# Fitting a helical minibinder to a ribonuclease P protein

How does a binder grip a surface that is both greasy and charged? On the protein component of ribonuclease P from Myxococcia, exposed strands carry valine and isoleucine close to arginine, lysine and aspartate. A partner has to cover the nonpolar side chains while leaving the charges with water or a counterpart.

The target sequence: MAAQDSGRRVHTPHFVLVVARGPDEAAPARLGVTVTRKVGSAVLRNRVKRLVREAFRLDRELFGPGIDVVVIAKDGAPTLALSDVQAEWAAVRGLIQRRRREALTAARAVQKEQGP

The starting 94-residue minibinder: SEEEEAAEEARNLAYGYLLALHLKAQELEGEPEVQRELEDVKDVMAEIIIEAEDNEEALKEIVRIGRSLKSAVKNGEPFDAEEYKKRLEEAFEQ

Predicted structure:
Amino acid sequence: MAAQDSGRRVHTPHFVLVVARGPDEAAPARLGVTVTRKVGSAVLRNRVKRLVREAFRLDRELFGPGIDVVVIAKDGAPTLALSDVQAEWAAVRGLIQRRRREALTAARAVQKEQGP
Amino acid sequence: SEEEEAAEEARNLAYGYLLALHLKAQELEGEPEVQRELEDVKDVMAEIIIEAEDNEEALKEIVRIGRSLKSAVKNGEPFDAEEYKKRLEEAFEQ
């Protein structure tokens, strides 16, 4: 089924970054944000969503084009400053890029199977 | 081991449905109440997937729930967000 495109994951102390191929390899990465209930109240969850969106906007180059990234914020995320989020993601830059390459490569393999 | 591979496969599917539901929620800008309800269930699903870790039975139940919800949203069918959240929270009680 088309819904079986698995999300490749990168774990950091306060986030899970789920990486999948987007619809256009040339387009900038697209962000989705999900915040677990353990983060806290709706106000705190919304603050974390804004924090994540800001970090993604500033550091979009960490992710590269052609992918969708869903960031799942975990317990403790509301205690972070913007610079803490940026540092967490920078520490795993290599893994993010590896997951991106894996996602894009797996999609090309599927296209070849259905080619002429 | 075979148990670890089966759990990883279920986990990959669970995250796949989470991503699919996220994308469907983006398509619901014209129906903000339905969009909010779907976002609420998606938030619970993400939490439960993380808590499930290597629990294959729980992950398979999460996949069944995600498939059901995706189908309902795709078909424009009403869904009971509180019931879906309850089912997700009970995934460990198989």
């Amino acid at each position: 089924m088309a819904a079986q495109d698995s999300g490749r994951r990168v774990h950091t102390p306060h986030f899970v970054l789920v990486v999948a191929r987007g619809p256009d390899e040339a387009a900038p990465a697209r962000l989705g944000v999900t915040v677990t209930r353990k983060v806290g109240s709706a106000v705190l969850r919304n603050r974390v969503k804004r924090l994540v969106r800001e970090a993604f906007r500033l550091d979009r180059e960490l992710f590269g084009p052609g992918i969708d990234v869903v960031v799942i914020a975990k317990d403790g995320a509301p205690t972070l400053a913007l610079s803490d989020v940026q540092a967490e993601w920078a520490a795993v830059r290599g893994l993010i890029q590896r997951r991106r390459r894996e996602a894009l490569t797996a999609a090309r393999a599927v296209q070849k199977e259905q080619g002429p | 081991s075979e148990e670890e591979e089966a759990a990883e496969e279920a986990r990959n599917l669970a995250y796949g449905y989470l991503l699919a539901l996220h994308l469907k929620a983006q398509e619901l800008e014209g129906e903000p109440e339905v969009q909010r309800e779907l976002e609420d269930v998606k938030d619970v699903m993400a939490e439960i997937i993380i808590e499930a870790e290597d629990n294959e039975e729980a992950l398979k139940e999460i996949v069944r729930i995600g498939r059901s919800l995706k189908s309902a949203v795709k078909n424009g069918e009403p869904f009971d967000a509180e019931e879906y959240k309850k089912r997700l929270e009970e995934a460990f009680e198989q």

Every structure and every effect on binding here comes from a prediction model, with nothing measured. Each mutant is compared with the parent sequence, the best design so far. Residues belong to the binder unless assigned to the target.

## L23F

Problem: L23, in helix 1, only grazes target R30 and D68. What does phenylalanine do here?

Solution: Predicted affinity is much higher, and this mutant becomes the parent sequence. F23 packs against target R30, L31, D68 and V70, so the ring probably fills space that leucine leaves open. Elsewhere, Y17 and K70 engage target D5, and E53 hydrogen-bonds to target H11.

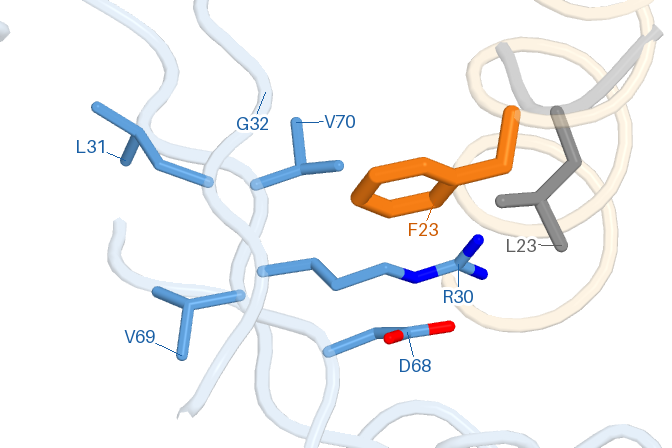
L23F beside target R30, L31, D68 and V70, with the old side chain gray, the new one orange and the target blue. In every panel, a dashed line is a polar contact in that particular model; the text goes by what most predictions agree on, which may be fewer bonds.

## R11S/K70N

Problem: R11, in helix 1, faces the like charge of target R9, while K70, in helix 3, forms a salt bridge with target D5. What if both become neutral?

Solution: Predicted affinity is about the same, so the parent sequence stays. S11 hydrogen-bonds to target R9, but the salt bridge disappears. Gain and loss may cancel, or both may be small.

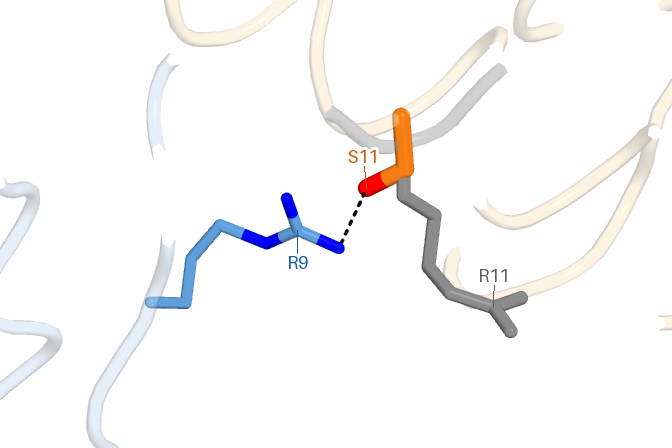
R11S beside target R9.

## Y15I/G16S

Problem: In helix 1, Y15 lies against target G7, R9, V16, V18 and I72, and G16 skims target residues 5 to 7. Can isoleucine and serine stand in?

Solution: The modelled interaction gets much weaker. I15 retains only target R9 and V18, and N12 loses its hydrogen bonds to target R9 and the G7 backbone. Either substitution could be responsible.

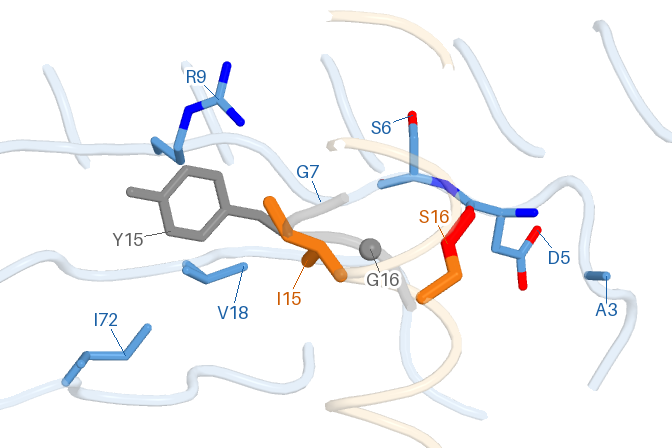
Y15I/G16S near target G7, R9, V18 and I72.

## R11D/Y15D

Problem: R11 and Y15 both neighbor the positive target R9. How do two aspartates fare?

Solution: The pair is predicted to weaken binding greatly. D15 forms a salt bridge with target R9, but E8 loses its own, and D11 hardly reaches it. Position 15 also releases target V16 and I72, suggesting that charge pairing cannot replace the ring's packing.

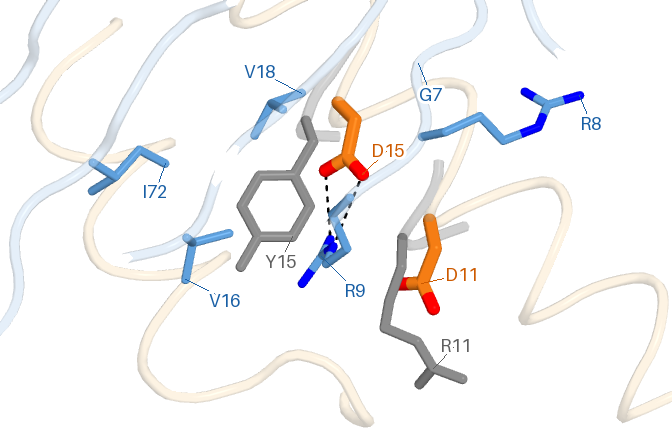
R11D/Y15D near target R9, V16, V18 and I72.

## L13Y

Problem: L13, in helix 1, rests on target D5. Does a tyrosine ring change anything?

Solution: Predicted affinity is essentially unchanged, and the substitution is not kept. Y13 only brushes target A2 and D5, which suggests a peripheral position.

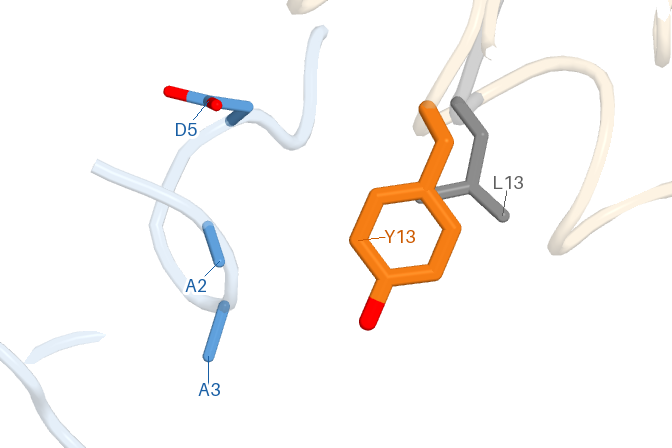
L13Y near target A2, A3 and D5.

## L13A/Q26D

Problem: L13 meets target D5, and Q26, further along helix 1, just reaches target L31. What follows from shortening both and adding a charge?

Solution: The modelled interaction gets weaker. Neither new residue holds a steady contact, and K42 loses its hydrogen bond to target T34. Aspartate's poor helix propensity may contribute, but the two effects cannot be separated.

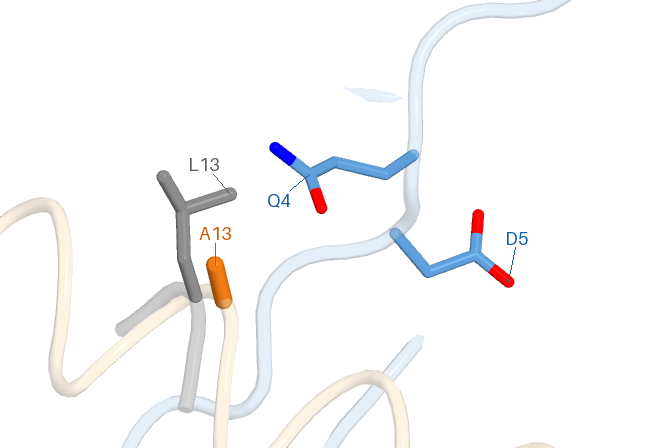
L13A near target Q4 and D5.

## Y15F

Problem: Y15 spans the target from G7 and R9 to V16, V18 and I72. What happens without its hydroxyl?

Solution: Predicted affinity is far lower. F15 keeps these partners except target V16. The hydroxyl may complete the fit, although the contacts hardly explain so large a drop.

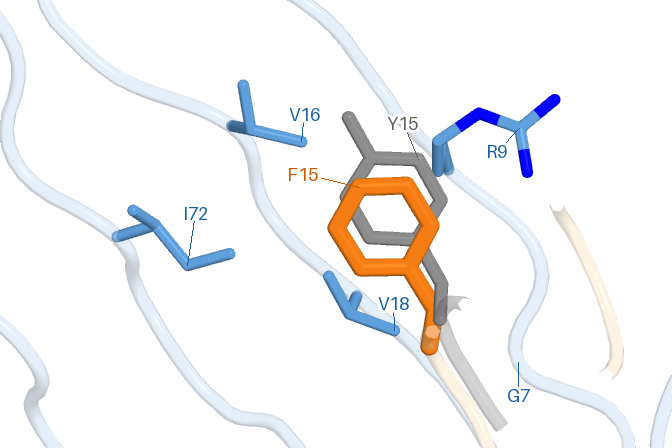
Y15F among target G7, R9, V16, V18 and I72.

## G16S/L19M

Problem: G16 passes near target G7, and L19, a helical turn later, packs on target V18, A20, D68 and V70. What do serine and methionine bring?

Solution: The modelled interaction becomes much weaker. M19 keeps leucine's partners and adds target V69, while S16 has no steady contact. The backbone hydrogen bond from N12 to target G7 again vanishes, hinting at crowding by serine, though methionine may share the blame.

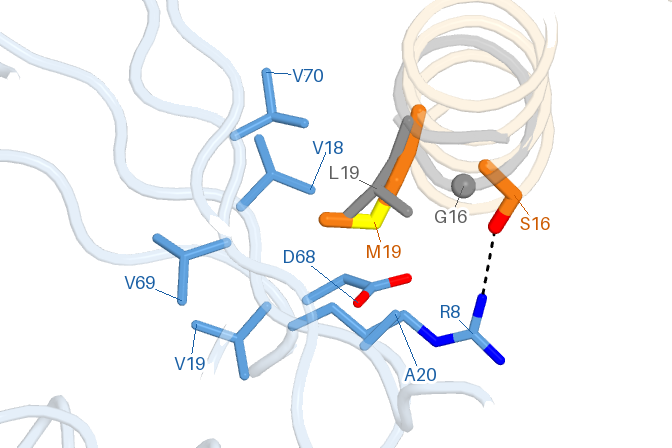
G16S/L19M near target R8, V18, A20, V69 and V70.

## Y15E/F23Y

Problem: Y15 covers target V16, V18 and I72, and F23 covers target R30, L31, D68 and V70. What if one becomes acidic and the other gains a hydroxyl?

Solution: Predicted affinity is much lower, and the model cannot place the binder reliably. Losing the ring at 15 could suffice, so F23Y cannot be judged separately.

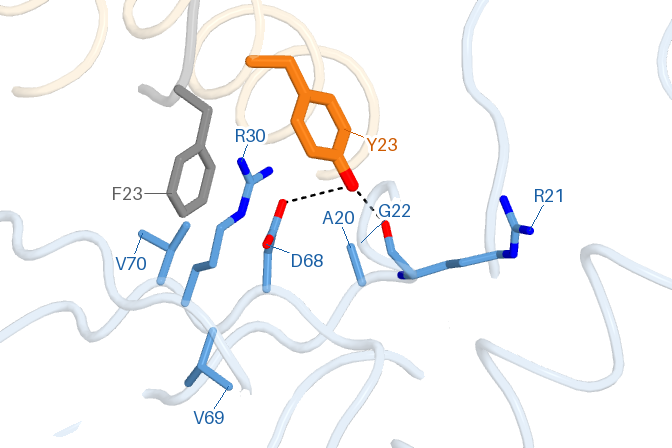
F23Y near target R30, D68 and V70.

## G16I

Problem: G16 sits lightly against target D5, S6 and G7. What does a branched hydrophobic side chain do there?

Solution: It is predicted to weaken binding sharply. I16 barely meets target R8, and both N12 and Y15 lose their hold on target G7. As with serine, a side chain here probably obstructs the target loop's close approach.

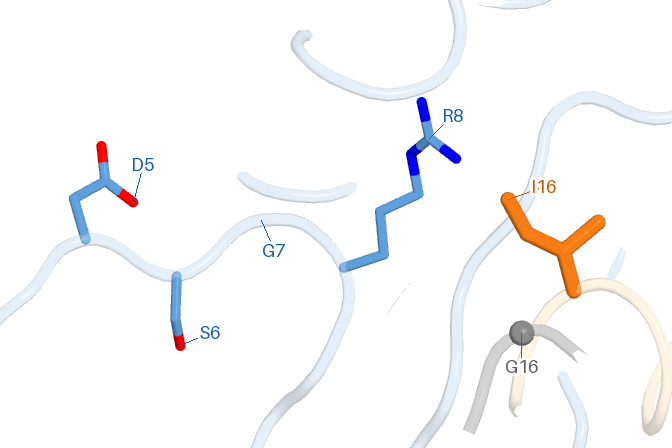
G16I beside target D5, S6, G7 and R8.

## K42L/E47L

Problem: In helix 2, K42 hydrogen-bonds to target T34, and E47 lies on target T36 and R37. How do two leucines compare?

Solution: The modelled interaction holds about steady, and neither is retained. L42 scarcely touches target T34, L47 packs on target T36 and K38, and H22 and Q26 gain hydrogen bonds to the target backbone. These gains may offset the losses.

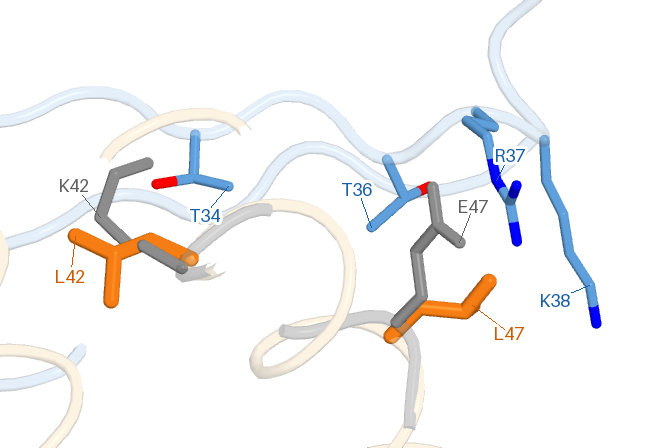
K42L/E47L near target T34, T36, R37 and K38.

## K70F

Problem: K70 pairs with target D5. What if an aromatic ring replaces the charge?

Solution: Predicted affinity is lower. F70 finds no lasting partner, and Y17 slips off target D5. Both D5 contacts also go in R11S/K70N without a net cost, so either S11 compensates there or phenylalanine suits this position less than asparagine.

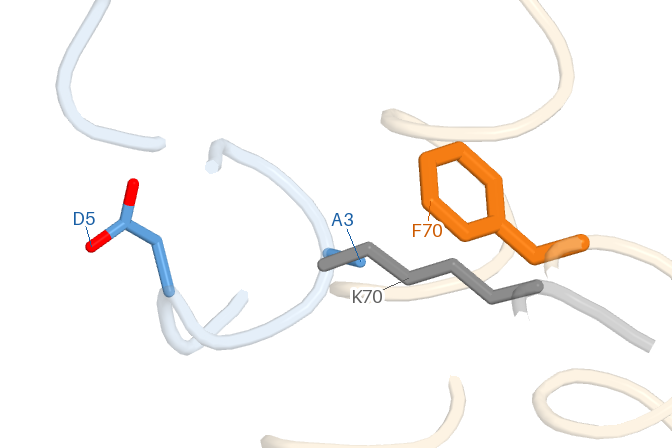
K70F near target A3 and D5.

## L19Q

Problem: L19 sits on target V18, A20, D68 and V70. How does a polar amide of similar size perform?

Solution: The modelled interaction gets far weaker. Q19 hydrogen-bonds to the backbone of target D68 but loses target V18. That bond probably fails to repay the cost of stripping water from an amide in nonpolar surroundings.

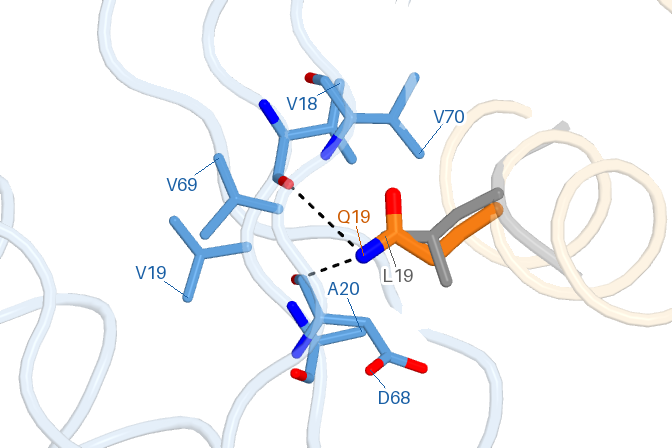
L19Q among target V18, A20, D68 and V70.

## Y15W

Problem: Y15 lies between target R9 and the nonpolar V16, V18 and I72. What about a larger ring?

Solution: Tryptophan is predicted to weaken binding substantially. W15 misses target V16, as F15 does, and L18 loses target I72. The site seems to select tyrosine's particular shape over aromatic bulk.

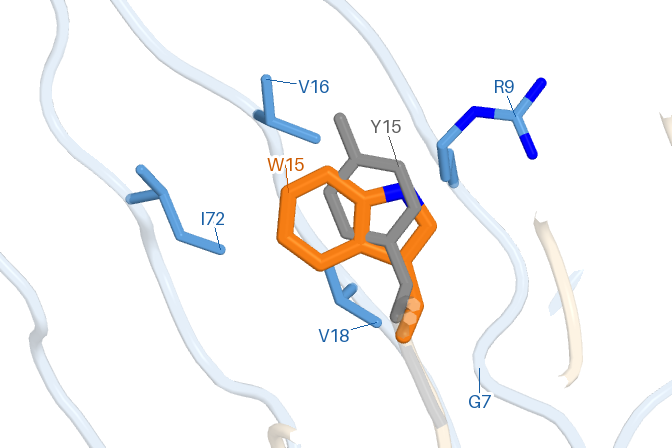
Y15W among target G7, R9, V16, V18 and I72.

## F23L/K70H

Problem: F23 packs around target R30 and L31, and K70 pairs with target D5. What do leucine and histidine give?

Solution: Predicted affinity is much lower. L23 merely skims target R30 and D68, and H70 has no stable contact. Undoing L23F probably explains much of this, though histidine may add to it.

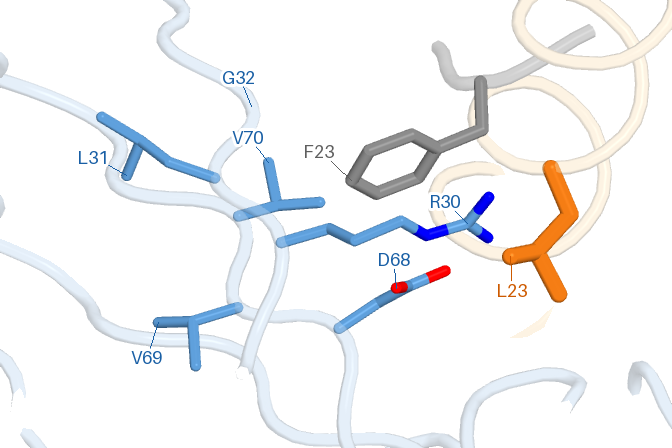
F23L near target R30, L31, D68 and V70.

## E53W

Problem: E53, in a loop, hydrogen-bonds to target H11. What does tryptophan make of that partner?

Solution: Predicted affinity barely moves, and the parent sequence stands. W53 packs against target H11, apparently trading one modest interaction for another.

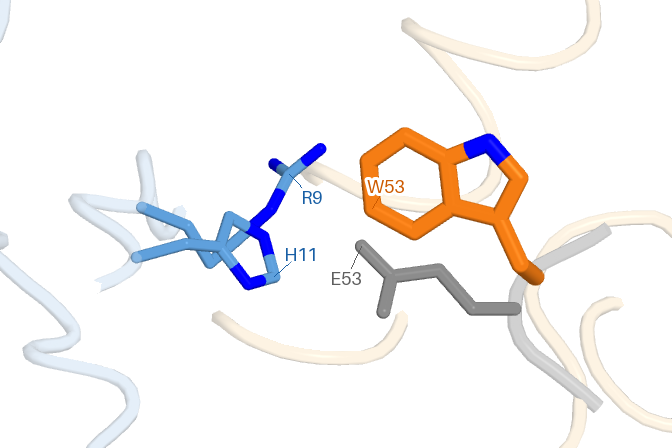
E53W near target R9 and H11.

## L19V/D43M

Problem: L19 contacts target V18, A20, D68 and V70, while D43, in helix 2, only brushes target T34. How do valine and methionine fare?

Solution: The modelled interaction gets stronger, and this mutant becomes the parent sequence. V19 keeps the nonpolar partners and drops target D68, while M43 packs on target T34 and T36. Valine may seat the helix better, or methionine may usefully cover the threonine methyl groups; neither is tested alone.

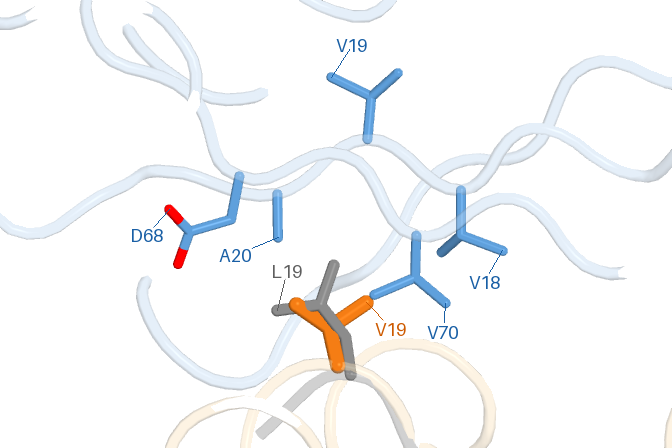
L19V among target V18, A20, D68 and V70.

## L13E/G30D

Problem: L13 now barely reaches target D5, and G30, in a loop, has no steady contact. What do two acidic residues do?

Solution: Predicted affinity stays about level, so neither is kept. E13 still only grazes target D5 and D30 engages nothing, probably leaving both charges in water.

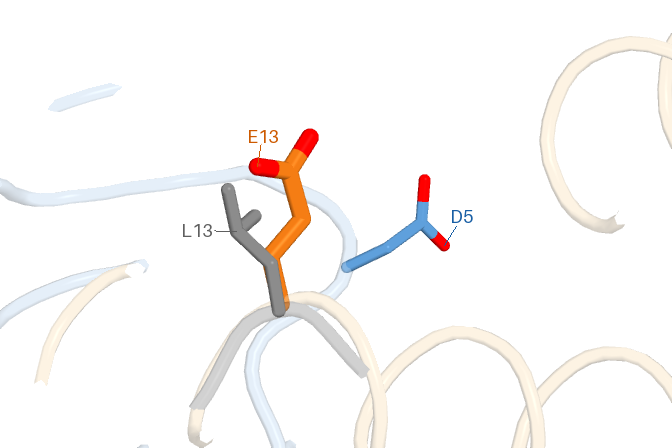
L13E near target D5.

## A72K

Problem: A72, in helix 3, makes no regular contact with the target. Does a positive charge matter there?

Solution: The modelled interaction is about as strong as before, and alanine stays. K72 also finds no partner, presumably lying too far from the interface.

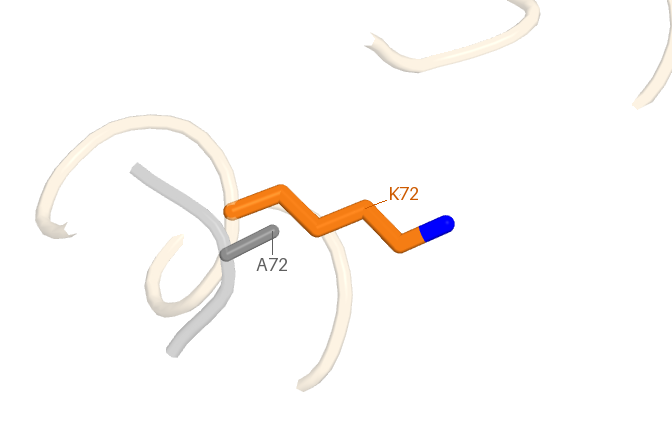
A72K, with no target residue close enough to draw.

## What this target wants

The best design carries L19V/L23F/D43M, with a confidently modelled interface and much higher predicted affinity than the start.

Its sequence: SEEEEAAEEARNLAYGYLVALHFKAQELEGEPEVQRELEDVKMVMAEIIIEAEDNEEALKEIVRIGRSLKSAVKNGEPFDAEEYKKRLEEAFEQ

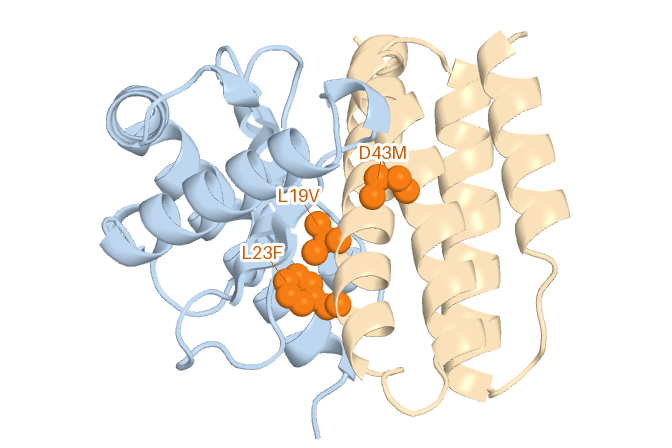
The final complex, with the target pale blue, the binder pale orange and the side chains that differ from the start as orange spheres.

The predictions favor an interface carried by helix 1. They call for tyrosine at 15 over target V16, V18 and I72, and glycine at 16, where the target's G7 loop approaches N12. Position 19 suits a branched nonpolar side chain against target V18, A20 and V70, and position 23 suits phenylalanine against target R30, L31 and D68. In helix 2, methionine at 43 on target T34 and T36 is favored together with valine at 19.

Around this core, E8, E47, E51 and K70 pair with target R9, R37, K38 and D5, respectively, though some of these charges appear replaceable. Positions 13, 53 and 72 accept certain quite different side chains with little predicted effect. The predictions argue against replacing Y15, even with another aromatic, adding a side chain at 16, putting a polar amide at 19, returning to leucine at 23 or placing phenylalanine at 70.